User: The target is cofilin from Perkinsus: MACSGVVADGDCIVSYNNLKLKHDKRYIIYAFTPDNKRIVIESEGTKDKTYDDFKQALLASHEPRYAVVDFEFEHDESGAKQEKVLFIFWSPDTAPVKRKMLFASSKDAIRKPLDGVYQEIQCNDEGDLLFEEIKKKVQK
The starting nanobody, numbered sequentially rather than by an antibody scheme, is: QLQLVESGGGLVQAGGSLRLSCTASGSTDVMGWFRQGPGKEREFVAYIDLDDGSAYYADSVKGRFTISRDNAKNTLYLQMNSLKSEDTAVYYCAAGNEDIEKALVWGKGTRVTVSS

Predicted starting complex, target first:
Amino acid sequence: MACSGVVADGDCIVSYNNLKLKHDKRYIIYAFTPDNKRIVIESEGTKDKTYDDFKQALLASHEPRYAVVDFEFEHDESGAKQEKVLFIFWSPDTAPVKRKMLFASSKDAIRKPLDGVYQEIQCNDEGDLLFEEIKKKVQK
Amino acid sequence: QLQLVESGGGLVQAGGSLRLSCTASGSTDVMGWFRQGPGKEREFVAYIDLDDGSAYYADSVKGRFTISRDNAKNTLYLQMNSLKSEDTAVYYCAAGNEDIEKALVWGKGTRVTVSS
């Protein structure tokens, strides 16, 4: 029997807390180190980035990723501007199945330490990442 | 097209043991177990890479649960020992095959209830 653990680097949590509390970033994208043992920050977007910038950054690898995004929108009924911190589990249907399992099995290593996430959303294709599709899920 | 059928769930007293089974309808490259407890999100339990036999476990079950596979029967097992009330959940089998380009396939689940 082999037993191994995946851990998130401390910087993943520190950067998230700054995004949540200081509103200093649009997004953080997390990936594994090449040996598949640690989750690290792959990239970050400054606050001037748009949701589309986030989406394109997430799609670039064609592989699963975890991400947090500061999601800004206007509520359909009230018109109020809202800002929600979301955890996105990106698991594209076209990704290799062992990569999908690795990411699915390891999600808690990064998700659990992130206190105060408004909503977790799994996305499996580009349609799931459309701004309006995310907005629909967040508004309810 | 790939189908997974779990079995072996039931009611057991704390400290007891159960063995779950998951039979796949076809070949798989990776298989694993997840669970969803009352009022909780689905969480990882264990998985095995079917090419090299490497097994991976959630911290909460290490040392108590053992994942294994019978290749001839396309069946994944989860031996659960020293069960605690916190292990009460519906246990789901998950599997993937590289020739199938969809998300991981999930079974319907088998319920495990651990009473004190």

Reply: All structures and binding outcomes here are computed, not measured.

User: The first trial makes Asp51→Trp and Glu98→Tyr. True or false: this variant and the starting design bind about equally?

Reply: False; it is predicted to bind far worse. Originally, binder Asp51 forms a salt bridge with target Lys98, while binder Glu98 rests against target Pro96 and Val97 and hydrogen-bonds to the latter's backbone. The variant has no reliable pose, so neither mutation can be singled out.

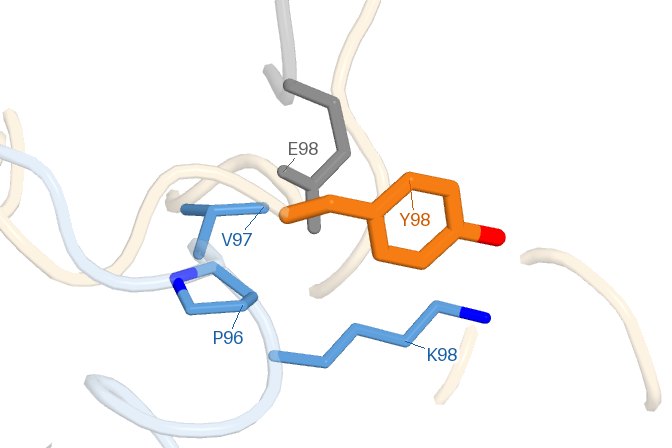
Glu98→Tyr overlaid on the earlier pose, with the old side chain gray, the new one orange, and target Pro96, Val97 and Lys98 blue. Only one of the repeated predictions is pictured each time, with dashes for its possible hydrogen bonds; some don't hold up in repeat predictions, and the text doesn't count them.

User: What verdict would you give Gly32→Phe with Glu98→Tyr?

Reply: Unfavourable; predicted binding drops sharply. Binder Gly32 grazes target Met101, and a ring may not fit there. But Tyr98 again replaces a hydrogen-bonding side chain, and the complex is too uncertain to separate the effects.

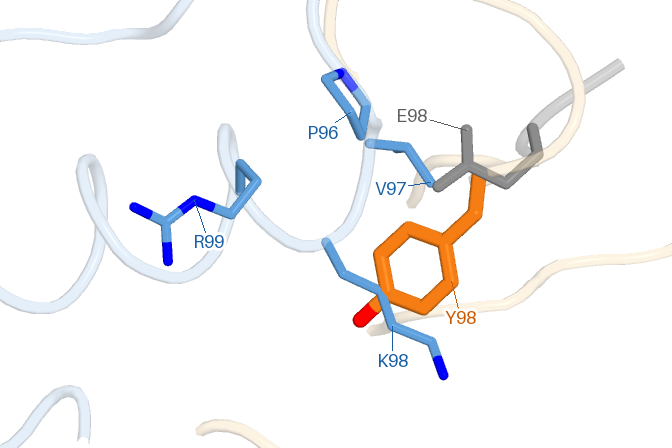
Glu98→Tyr overlaid on the earlier pose, beside target Pro96 through Arg99.

User: After Asp51→His and Leu104→Asp, does binding go down?

Reply: No, it is predicted to stay level, in a different pose. Binder His51 loses the salt bridge to target Lys98. Binder Leu104 lies against target Lys100 and Met101, whereas its replacement meets Pro96 and Val97 and hydrogen-bonds to the Val97 backbone, perhaps compensating. The starting design stays.

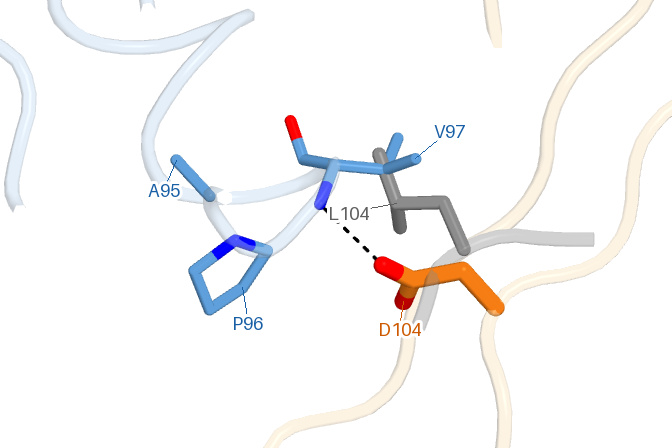
Leu104→Asp near target Ala95, Pro96 and Val97, with the old binder overlaid on the new pose.

User: How is binding affected by Ala55→Thr and Asn97→Ser?

Reply: Positively, in the prediction, making this the best design so far. Binder Thr55 brushes target Met1 and Ala2, where alanine has no stable contact. Binder Ser97, like asparagine, only grazes target Val97. Binder Asp51 also settles against target Lys98. Either mutation could be responsible.

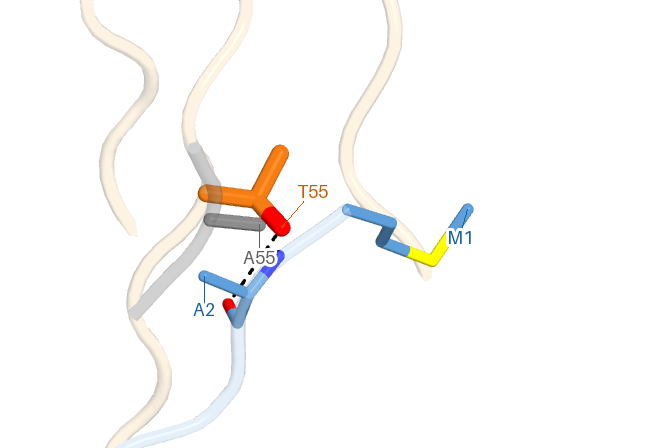
Ala55→Thr beside target Met1 and Ala2.

User: If we swap in Gly32→Asp and Asp49→Gln, does the binder hold on any differently?

Reply: Yes, its predicted hold is far weaker. Binder Asp32 now presses against target Met101 and hydrogen-bonds to Ser105. However, binder Gln49 gives up the packing and salt bridge with target Lys98, and binder Asp51 stops packing there too. Losing a charge pair or putting an acid beside methionine could each be costly.

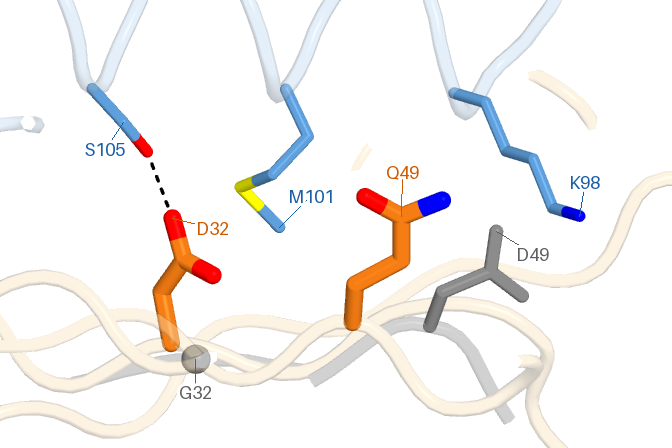
Gly32→Asp and Asp49→Gln with target Lys98, Met101 and Ser105.

User: Is it correct that Tyr47→Arg with Gly96→Gln outperforms the best design so far?

Reply: No; it is predicted to underperform badly, with no dependable pose. Binder Tyr47 covers target Met101 and Ser105, and binder Gly96 skims target Val97. Replacing an aromatic surface with a charge may hurt, as may crowding the glycine's position.

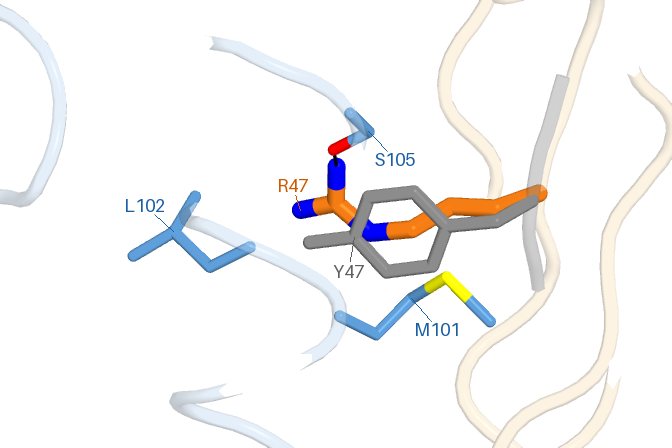
Tyr47→Arg with target Met101, Leu102 and Ser105.

User: True or false: Val30→Arg with Thr55→Arg binds about as well as the best design so far?

Reply: False; predicted binding is far worse, and the binder cannot be placed reliably. Its Val30 nestles against target Val97 and Met101, a nonpolar patch that probably suits arginine poorly. Its Thr55 only brushes the target's first two residues, though that mutation may contribute.

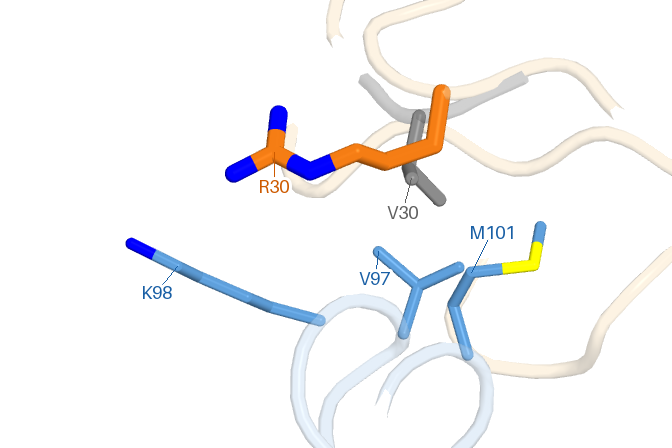
Val30→Arg with target Val97, Lys98 and Met101.

User: What is your verdict on Ala103→Gly?

Reply: Neutral; predicted binding is flat, and the mutation is not kept. Binder Ala103 lightly touches target Asp93 and Lys100. Glycine's backbone hydrogen-bonds to that aspartate, but binder Glu98 loses its packing against target Pro96, possibly cancelling the gain.

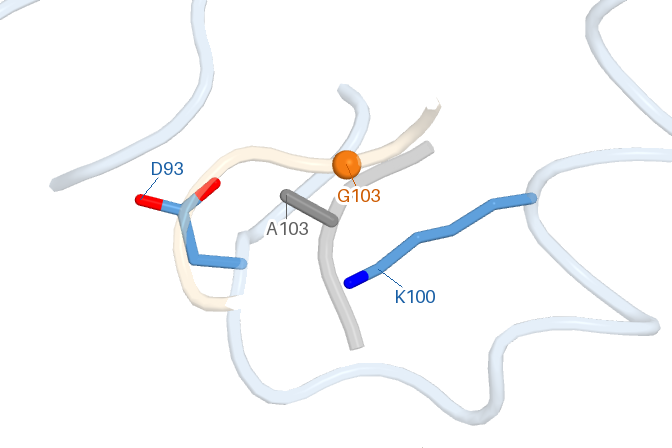
Ala103→Gly with target Asp93 and Lys100.

User: Does binding fall after Ala94→Trp and Glu98→Ser?

Reply: Yes, it is predicted to fall. Binder Trp94 reaches target Met101 and Ala104, where alanine only skims the methionine, and binder Leu104 trades target Met101 for Val97. Binder Ser98 loses glutamate's packing and hydrogen bond, merely grazing target Val97. Either disruption could outweigh the added contact.

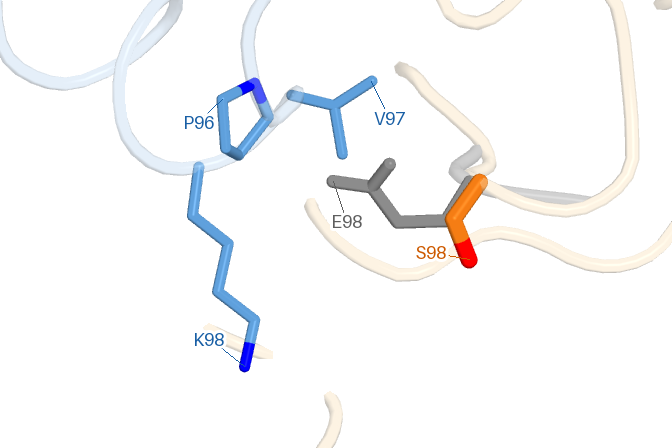
Glu98→Ser with target Pro96, Val97 and Lys98.

User: How do Tyr47→Glu and Gly96→Tyr affect binding?

Reply: Negatively, as modelled. Binder Tyr96 spreads across target Val97, Lys100 and Met101, well beyond glycine's reach, but binder Glu47 abandons target Met101 and Ser105 and just brushes Lys98. The pose shifts, adding some contacts while separating binder Phe34 and Phe44 from target Ala104 and Ser105. The new packing apparently does not replace the old.

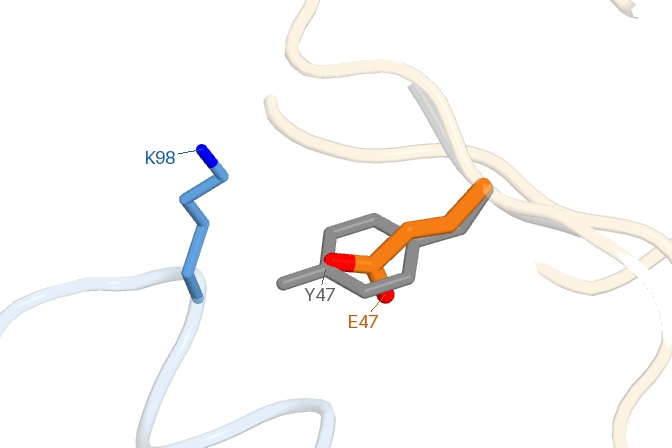
Tyr47→Glu near target Lys98, with the old binder overlaid on the new pose.

User: With Glu98→Asp, does the binder hold on any differently?

Reply: Yes, it is predicted to hold on better, and the mutation carries forward. The shorter acid gives up target Pro96 but retains the packing and backbone hydrogen bond at Val97, while binder Asp59 gains contact with target Ser4. Aspartate may make the same bond with less flexibility to lose.

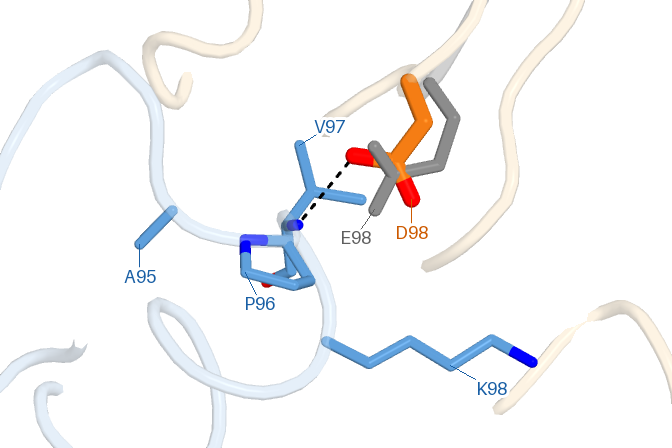
Glu98→Asp with target Ala95 through Lys98.

User: Is it correct that Leu50→Val with Ala94→Val outperforms the best design so far?

Reply: Correct; predicted binding improves, and both are kept. Binder Val94 turns a glancing touch on target Met101 into packing, although binder Phe34 loses that contact. Binder position 50 has no stable target contact either way. Better nonpolar fit is plausible, but an indirect effect of Val50 remains possible.

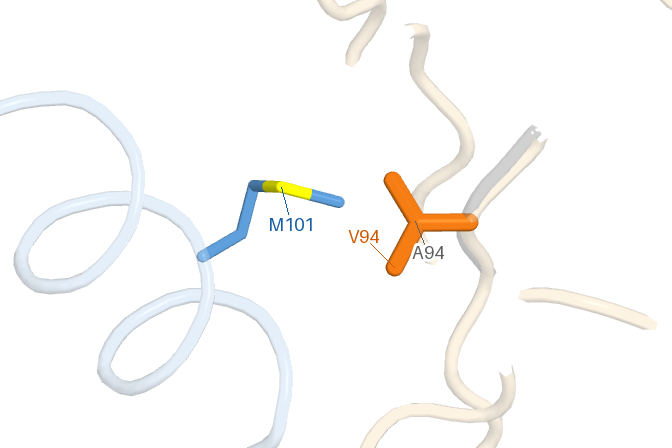
Ala94→Val beside target Met101.

User: True or false: Asp98→Met leaves binding about equal?

Reply: False; it is predicted to bind worse. Methionine only skims target Val97, and its side chain cannot replace aspartate's hydrogen bond to that backbone, which probably explains the decline.

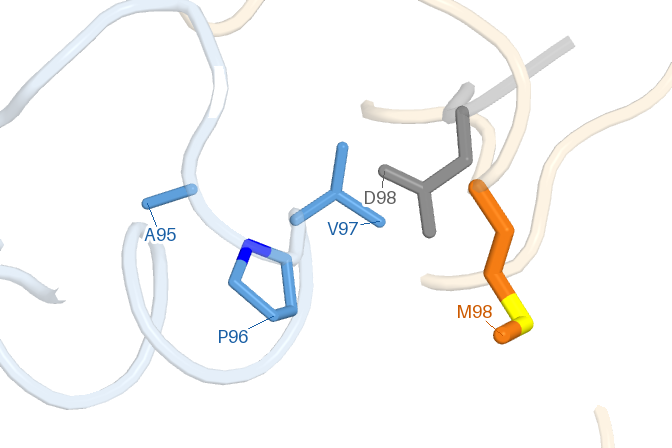
Asp98→Met with target Ala95, Pro96 and Val97.

User: What verdict does Leu104→Glu get?

Reply: Unfavourable; computed binding falls steeply. Leucine's packing against target Lys100 and Met101 gives way to a salt bridge with that lysine, close to the negative charge of target Asp93. Lost packing and repulsion probably outweigh the bridge. The earlier aspartate here is tolerated, but with another mutation and a different pose.

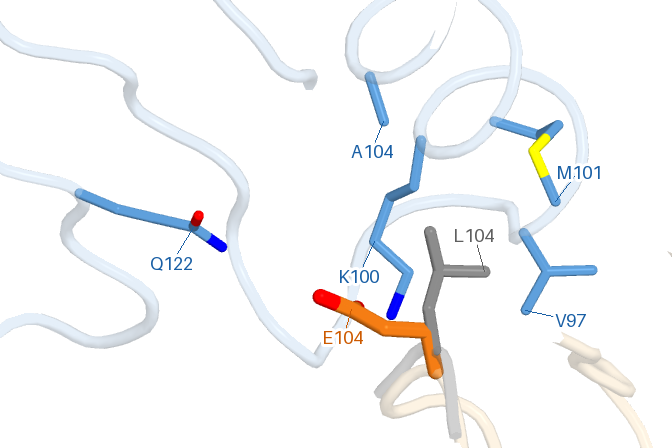
Leu104→Glu with target Val97, Lys100, Met101 and Ala104.

User: After Gly32→Met, does binding go down?

Reply: Yes, predicted binding goes far down. Methionine fits against target Met101, which glycine hardly reaches, but the pose shifts. Binder Asp49 loses its packing against target Lys98, and binder Tyr57 and Asp59 lose hydrogen bonds to target Ser4. The bulk seems to push the binder out of position.

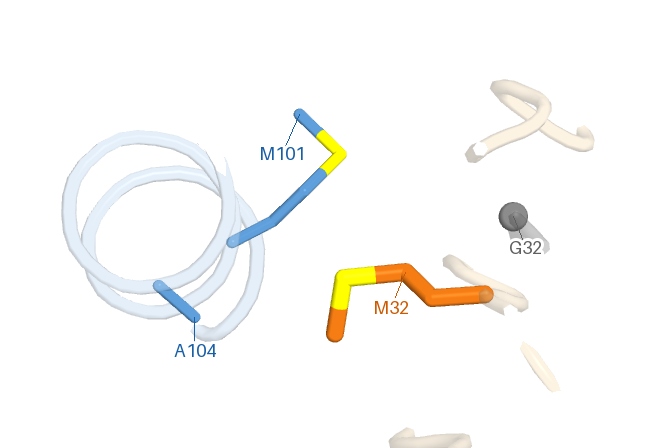
Gly32→Met with target Met101 and Ala104.

User: How is binding affected by Asp98→Glu?

Reply: Hardly at all, by prediction, so aspartate stays. Glutamate keeps both interactions with target Val97 and regains Pro96, while binder Glu43 hydrogen-bonds to the backbone of target Met1. Aspartate's earlier advantage does not recur in this background, and the contacts do not clearly explain why.

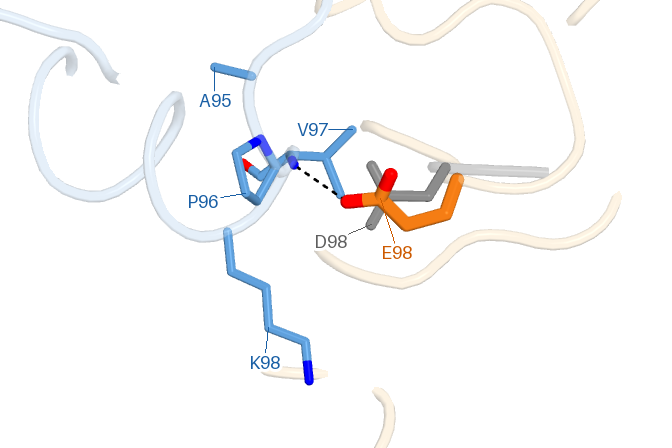
Asp98→Glu with target Ala95 through Lys98.

User: Which design is best overall, and what does this target want?

Reply: The best carries Leu50→Val, Ala55→Thr, Ala94→Val, Asn97→Ser and Glu98→Asp, and is predicted to bind far better than the start, with a confidently modelled interface: QLQLVESGGGLVQAGGSLRLSCTASGSTDVMGWFRQGPGKEREFVAYIDVDDGSTYYADSVKGRFTISRDNAKNTLYLQMNSLKSEDTAVYYCVAGSDDIEKALVWGKGTRVTVSS

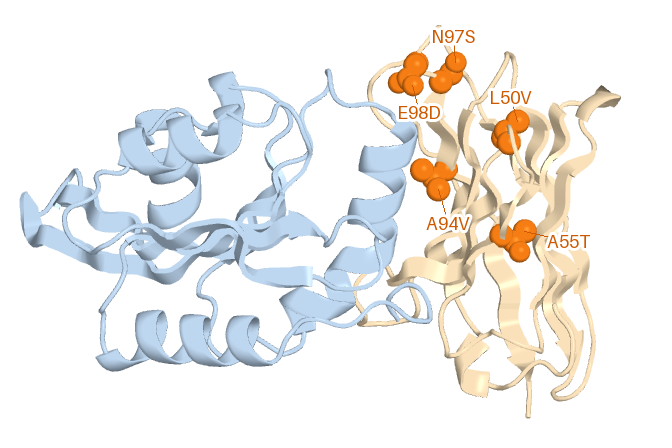
The final complex, with the target pale blue, the binder pale orange and the mutated side chains as orange spheres.

The predictions favour nonpolar and aromatic side chains around target Met101, supplied by binder Val30, Tyr47, Val94 and Leu104, though only Leu104 is tested alone. Binder Phe34 and Phe44 extend this surface to target Ala104 and Ser105.

Around that core, they favour an acid at binder position 98, either aspartate or glutamate, to hydrogen-bond with the backbone of target Val97. Binder Asp49 and Asp51 pair with target Lys98, while binder Tyr57, through its backbone, and Asp59 hydrogen-bond to target Ser4.

They also favour keeping glycine at binder position 32 and, in this pose, avoiding an acid at 104. Charges at binder positions 30 and 47 and bulk at 96 look risky, although that evidence comes from paired mutations. An added contact tends not to pay when it displaces existing ones.